Designing a nanobody against 6-phosphogluconolactonase

The target is 6-phosphogluconolactonase from Chloroflexota: MQNRHISVYSSLDTLSQAAARYVIQVAQEAIVSHGRFTFALSGGNTPKALFKLLAAEPYTSQIDWNLVDIFWSDERCVPPESEDSSYRLAMDTMLSKVPIPASQIHRMHAEEKDRDAASQAYTEEMRRVFGTSGTPAFDLILLGMGPEAHTASLFPHQPSLQERERLVMPVSVPKPPPARLTLTPPVLQAPRHVLFLVTGQDKAEAVKEVIEGARNPDEYPAQLVQPTQGDVTWLFDTAAASQLTHKA

The starting nanobody, numbered sequentially along its chain: QVQLQESGGGLVQTGGSLRLSCKASGRTSSIRVMAWSRQAPGKQREFVASIDVRSGAIYYSGSVKGRFTVSRDNAKETVYLQMNDLKPEDSAVYYCAALVKELIGGEPVGNVYWGRGTQVTVSS

Backbone model:
């Protein structure tokens, strides 16, 4: 059974308001269901508006931040102070402005020279926080998508698309900065909820292929994100959705 | 709307037992999770236990695991919390909660409904 929901908004602002309401509802569901909310963030400019909304009223008081654990879906291999860091983006727009305990912010240490060790350390951190020796099931993973249908740092024609054992791995991608750490397909297929935020005309062709096209995840990696016991919600602006034929 | 009514609270000595029940009424077919939380005076509400009504998955907080048991009677729309080996720190108002997921105008909407609570007091 396909648990996929698609909504199209006229602007980034209306899309971001809907995303904030969705995050609040998933957070409340998770806290009621098992006492905490595990939330993996993405980088990029699109989620910046969402992060600012979550850090402000009326949304910020609707989350019990003492019960939130923050992770990332990927990170650029740059210092955490860099303008390219997804950690810095989230800290500047949200996490420094809400009462989340610092111990519950689980940064990828992607700046470390030994990237395999950094990947393994993040795997151990996830397993420790989730209390499992298996694959963590995030309550919510936030993702974007590029014009080549990449998501996290899983790009077309890369060996990372075939990864089935590691939970976190270093990758070299064809976009600057090229060195990244990324959650892998097993982790991206395990969450209770995935939220995609995708805006812009440059995404329209990829959106058409990912949503309406034949399954070909080697060419369209976002197609790999099909949680086995969860759902996927796509929020588009009108430009990103402009080539869809079956969604108004 | 979902309405929740807790019962079974009371005064009990340390080491004793109580069984709480929570009956759901109204639009119960959309309930996905039934849960128990508790709140002691001056403290934040904390998670105690839950049961997913579709999968049967059960979760307990670490402070009650091994002492408390949650169960559900589907025919009666009732969830139970069997509390054994009670300790003074278990004293609190116990709240039943229901997570409901509905489609309103084609959009998935999740709401949490809370009962009024039932007092549990564990004396030394």

Every structure and binding outcome here is a computed prediction rather than a measurement.

The binder's Ser50, in CDR2, rests against target Ser33 and hydrogen-bonds to its backbone. True or false: Ser50→Asn strengthens predicted binding. False; it becomes far weaker, and no reliable complex emerges. The longer amide probably cannot fit where the hydroxyl did.

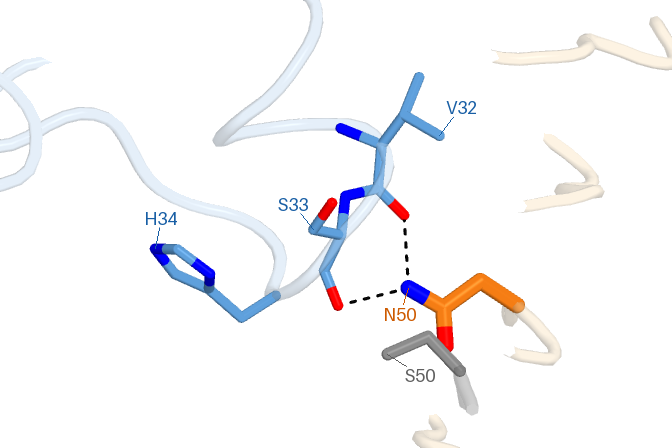
Ser50→Asn beside target Val32, Ser33 and His34, with the old side chain gray, the new one orange and the target's residues blue. The close-ups each come from a single predicted structure, whose polar contacts are dashed; a bond that most other predictions lack is treated as absent in the text.

Ser50→Ala replaces the same hydrogen-bonding serine with something smaller. Is this predicted to be a worse binder than the parent, the best design so far? Yes, much worse, again without a trustworthy pose. Together, these rounds suggest that the position needs both small size and a hydroxyl.

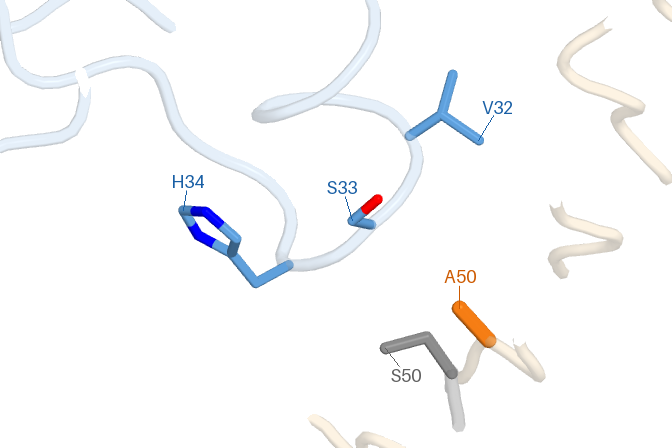
Ser50→Ala beside target Val32, Ser33 and His34.

In the binder's CDR3, Glu107 only grazes target Ser7. Is the Glu107→Ile variant a weaker or stronger partner? Much stronger, the prediction says, and it becomes the parent. Ile107 settles against target Tyr22 and Thr233, while binder Val109 gains contact with target Gln25 and binder Trp114 with target Val32. A nonpolar side chain likely suits this surface better than a charge that is costly to bury.

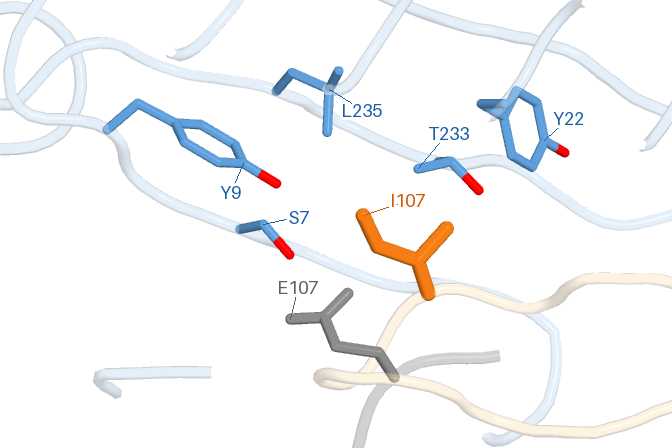
Glu107→Ile with target Ser7, Tyr9, Tyr22, Thr233 and Leu235.

Binder Leu99, also in CDR3, lies against Glu29 on a target helix. If you tried Leu99→Phe, what would you anticipate? The prediction is a decline. The ring still meets Glu29, but binder Trp114 loses target Val32. In this pose, the extra bulk seems to disturb a neighbor without finding new partners.

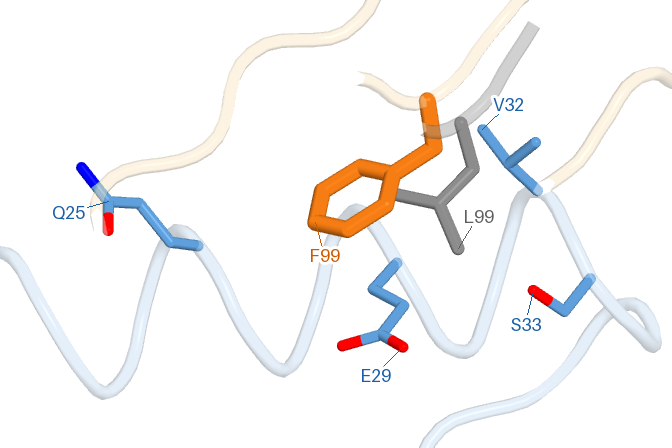
Leu99→Phe with target Gln25, Glu29, Val32 and Ser33.

Leu99→Glu changes the same leucine beside target Glu29. Is its effect on predicted affinity enhancing, neutral or detrimental? Severely detrimental, with no dependable placement of the binder. Two negative charges side by side probably repel.

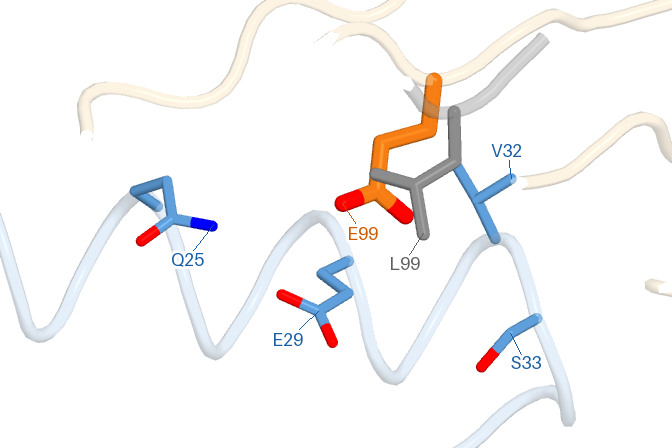
Leu99→Glu with target Gln25, Glu29, Val32 and Ser33.

The binder's Val33, in CDR1, presses on target Ser33. True or false: Val33→Ala strengthens modelled binding. False; it drops sharply. Alanine merely brushes target Val32 and Ser33, and binder Phe47 also loses its contact with Ser33. Removing two methyl groups likely leaves a gap in the packing.

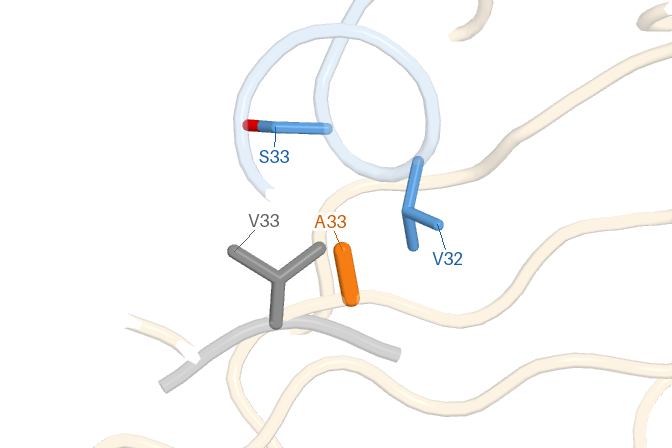
Val33→Ala with target Val32 and Ser33.

Binder Leu103, in CDR3, makes only glancing contact with target His5. After Leu103→Met, is the binder expected to be worse than the parent? No, it is predicted to bind about the same, and the parent stays. Flexible methionine does lean on His5, but exchanging similar nonpolar residues here apparently adds little.

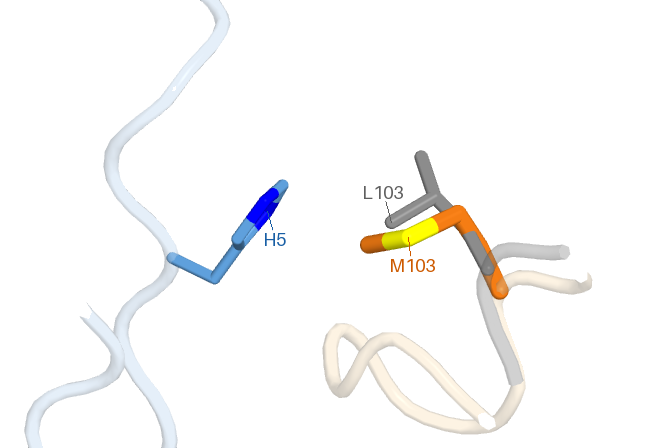
Leu103→Met with target His5.

Binder Pro108, further along CDR3, sits against target His5. Does Pro108→Ile make a weaker or stronger partner? Weaker, in the model. Isoleucine finds no lasting contact with the target. Proline's ring restricts the backbone and may have held the loop in a useful shape.

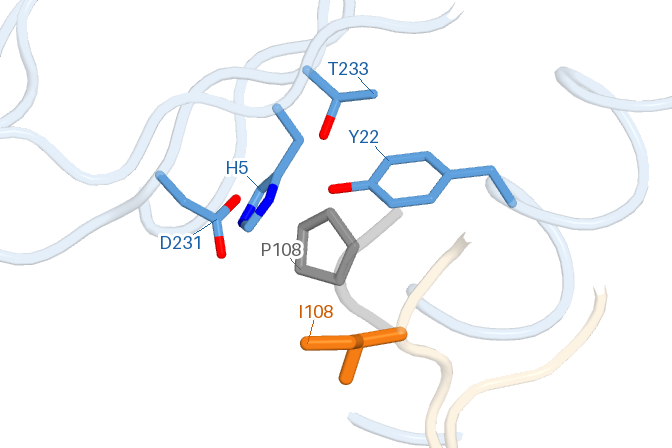
Pro108→Ile with target His5, Tyr22, Asp231 and Thr233.

Gly105, in the same binder loop, scarcely reaches target Ser7. What would you expect from Gly105→Ile? Predicted binding declines. Isoleucine does meet target Ala18 and Arg21, so the contacts alone do not explain the loss. Perhaps the loop needs glycine's backbone freedom.

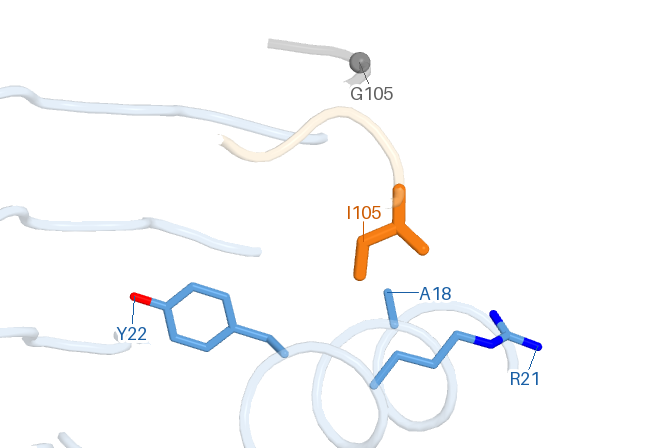
Gly105→Ile with target Ala18, Arg21 and Tyr22, the old binder laid onto the new pose.

Val33→Gly alters the binder valine that rests on target Ser33. Would you class it as enhancing, neutral or detrimental? It is strongly detrimental to computed affinity. Glycine keeps no stable contact with the target. As with alanine, the likely cause is the loss of valine's space-filling bulk.

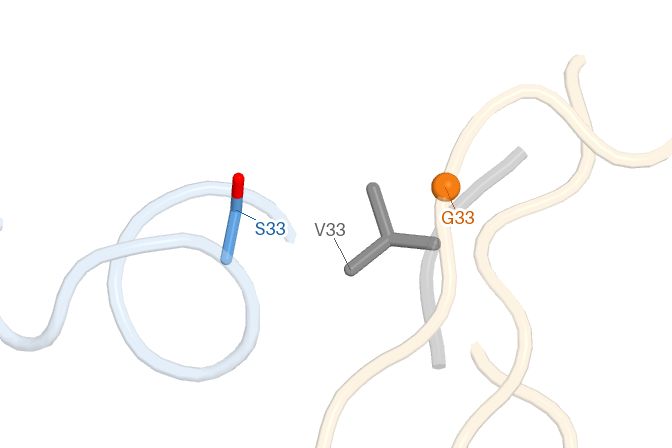
Val33→Gly with target Ser33.

The binder's Gly110, in CDR3, lightly touches target Gln25 and Glu29. True or false: Gly110→Ser strengthens predicted binding. True, it improves, and this variant becomes the parent. Ser110 lies against Glu29 and hydrogen-bonds to it, while its backbone bonds to Gln25. Binder Pro108 also gains a backbone hydrogen bond to Gln25, although binder Val109 loses contact with that residue. A small polar side chain seems well matched to this polar stretch of helix.

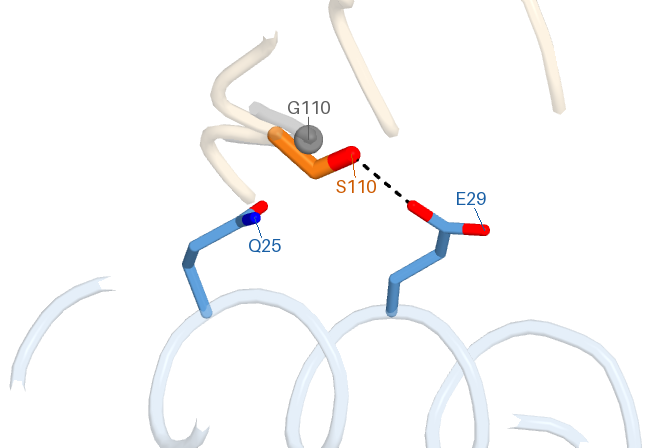
Gly110→Ser with target Gln25 and Glu29.

Binder Pro108 now both touches target His5 and bonds to target Gln25. Does Pro108→Val give a worse binder than the parent? Yes, far worse by prediction. Valine only skims Gln25. Binder Ser110 gains packing against Gln25, but binder Gly106 loses its backbone hydrogen bond to His5, and binder Ile107 leaves target Ser7 and Tyr22. These losses along the loop support the idea that proline sets its shape.

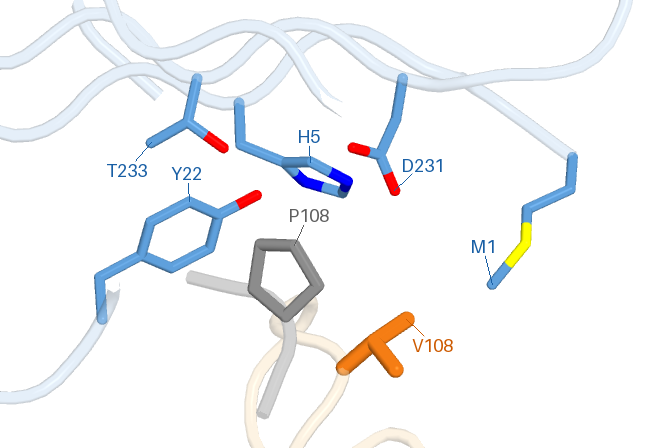
Pro108→Val with target Met1, His5, Tyr22, Asp231 and Thr233.

Binder Leu99 still rests on target Glu29, in a parent that now carries Ser110. Is the Leu99→Phe variant a weaker or stronger partner here? Stronger, the model indicates, and it becomes the parent. The pose shifts, and the ring spans target Gln28, Glu29 and Val32. Binder Val33, Lys101 and Ile107 gain contacts with target Val32, Gln25 and Arg21, respectively. Meanwhile, binder Phe47 loses target Val32, binder Gly106 loses its bond to His5, and Ile107 loses Ser7. This replacement lowered predicted binding when position 110 was glycine, so the serine plausibly allows a pose in which the ring fits.

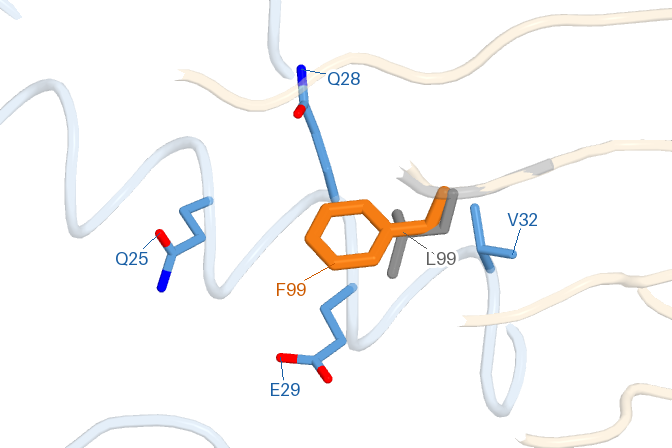
Leu99→Phe with target Gln25, Gln28, Glu29 and Val32, the old binder laid onto the new pose.

In the shifted pose, binder Ser110 lies against target Gln25 and hydrogen-bonds to target Gln28. If you tried Ser110→Thr, what would you anticipate? A steep decline in predicted binding, with no convincing complex. Threonine keeps the hydroxyl, but its added methyl probably finds no room against the helix.

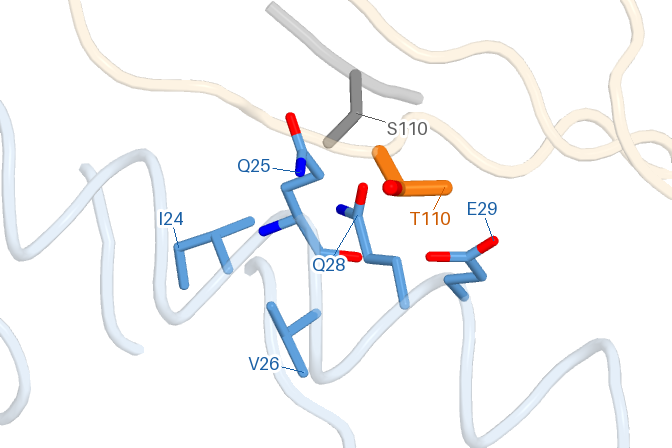
Ser110→Thr with target Ile24, Gln25, Val26, Gln28 and Glu29, the variant laid onto the earlier design's pose.

The best design carries Glu107→Ile + Gly110→Ser + Leu99→Phe. It is predicted to bind far better than the starting nanobody, and its interface is modelled with confidence.

Its sequence is: QVQLQESGGGLVQTGGSLRLSCKASGRTSSIRVMAWSRQAPGKQREFVASIDVRSGAIYYSGSVKGRFTVSRDNAKETVYLQMNDLKPEDSAVYYCAAFVKELIGGIPVSNVYWGRGTQVTVSS

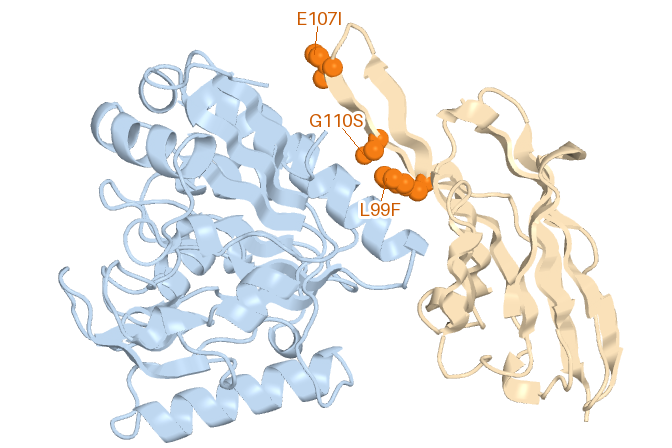
The whole final complex, with the target pale blue, the binder pale orange and the side chains that differ from the start as orange spheres.

The predictions favor a binder that covers the target helix from Arg21 to Ser33 and the loop just beyond. Target Val32 gathers nonpolar side chains from binder Val33, Ala35, Phe99 and Val112. At the helix end, binder Ser50 supplies a small hydroxyl for the backbone of target Ser33. Binder Phe47 covers target Ser33, His34 and Gly35, and binder Tyr59 also meets His34, though neither aromatic was varied. Further back along the helix, the models prefer nonpolar Ile107 against target Arg21 and a compact, polar Ser110 at target Gln25 and Gln28, with binder Lys101 alongside Gln25. Phenylalanine at binder position 99 is favored only once Ser110 is present.

The predictions argue against shrinking binder Val33, replacing Ser50, placing an acid at position 99 beside target Glu29, or adding a branch at position 110. They also favor keeping Gly105 and Pro108, which likely shape CDR3, over branched nonpolar replacements, even one that makes new contacts.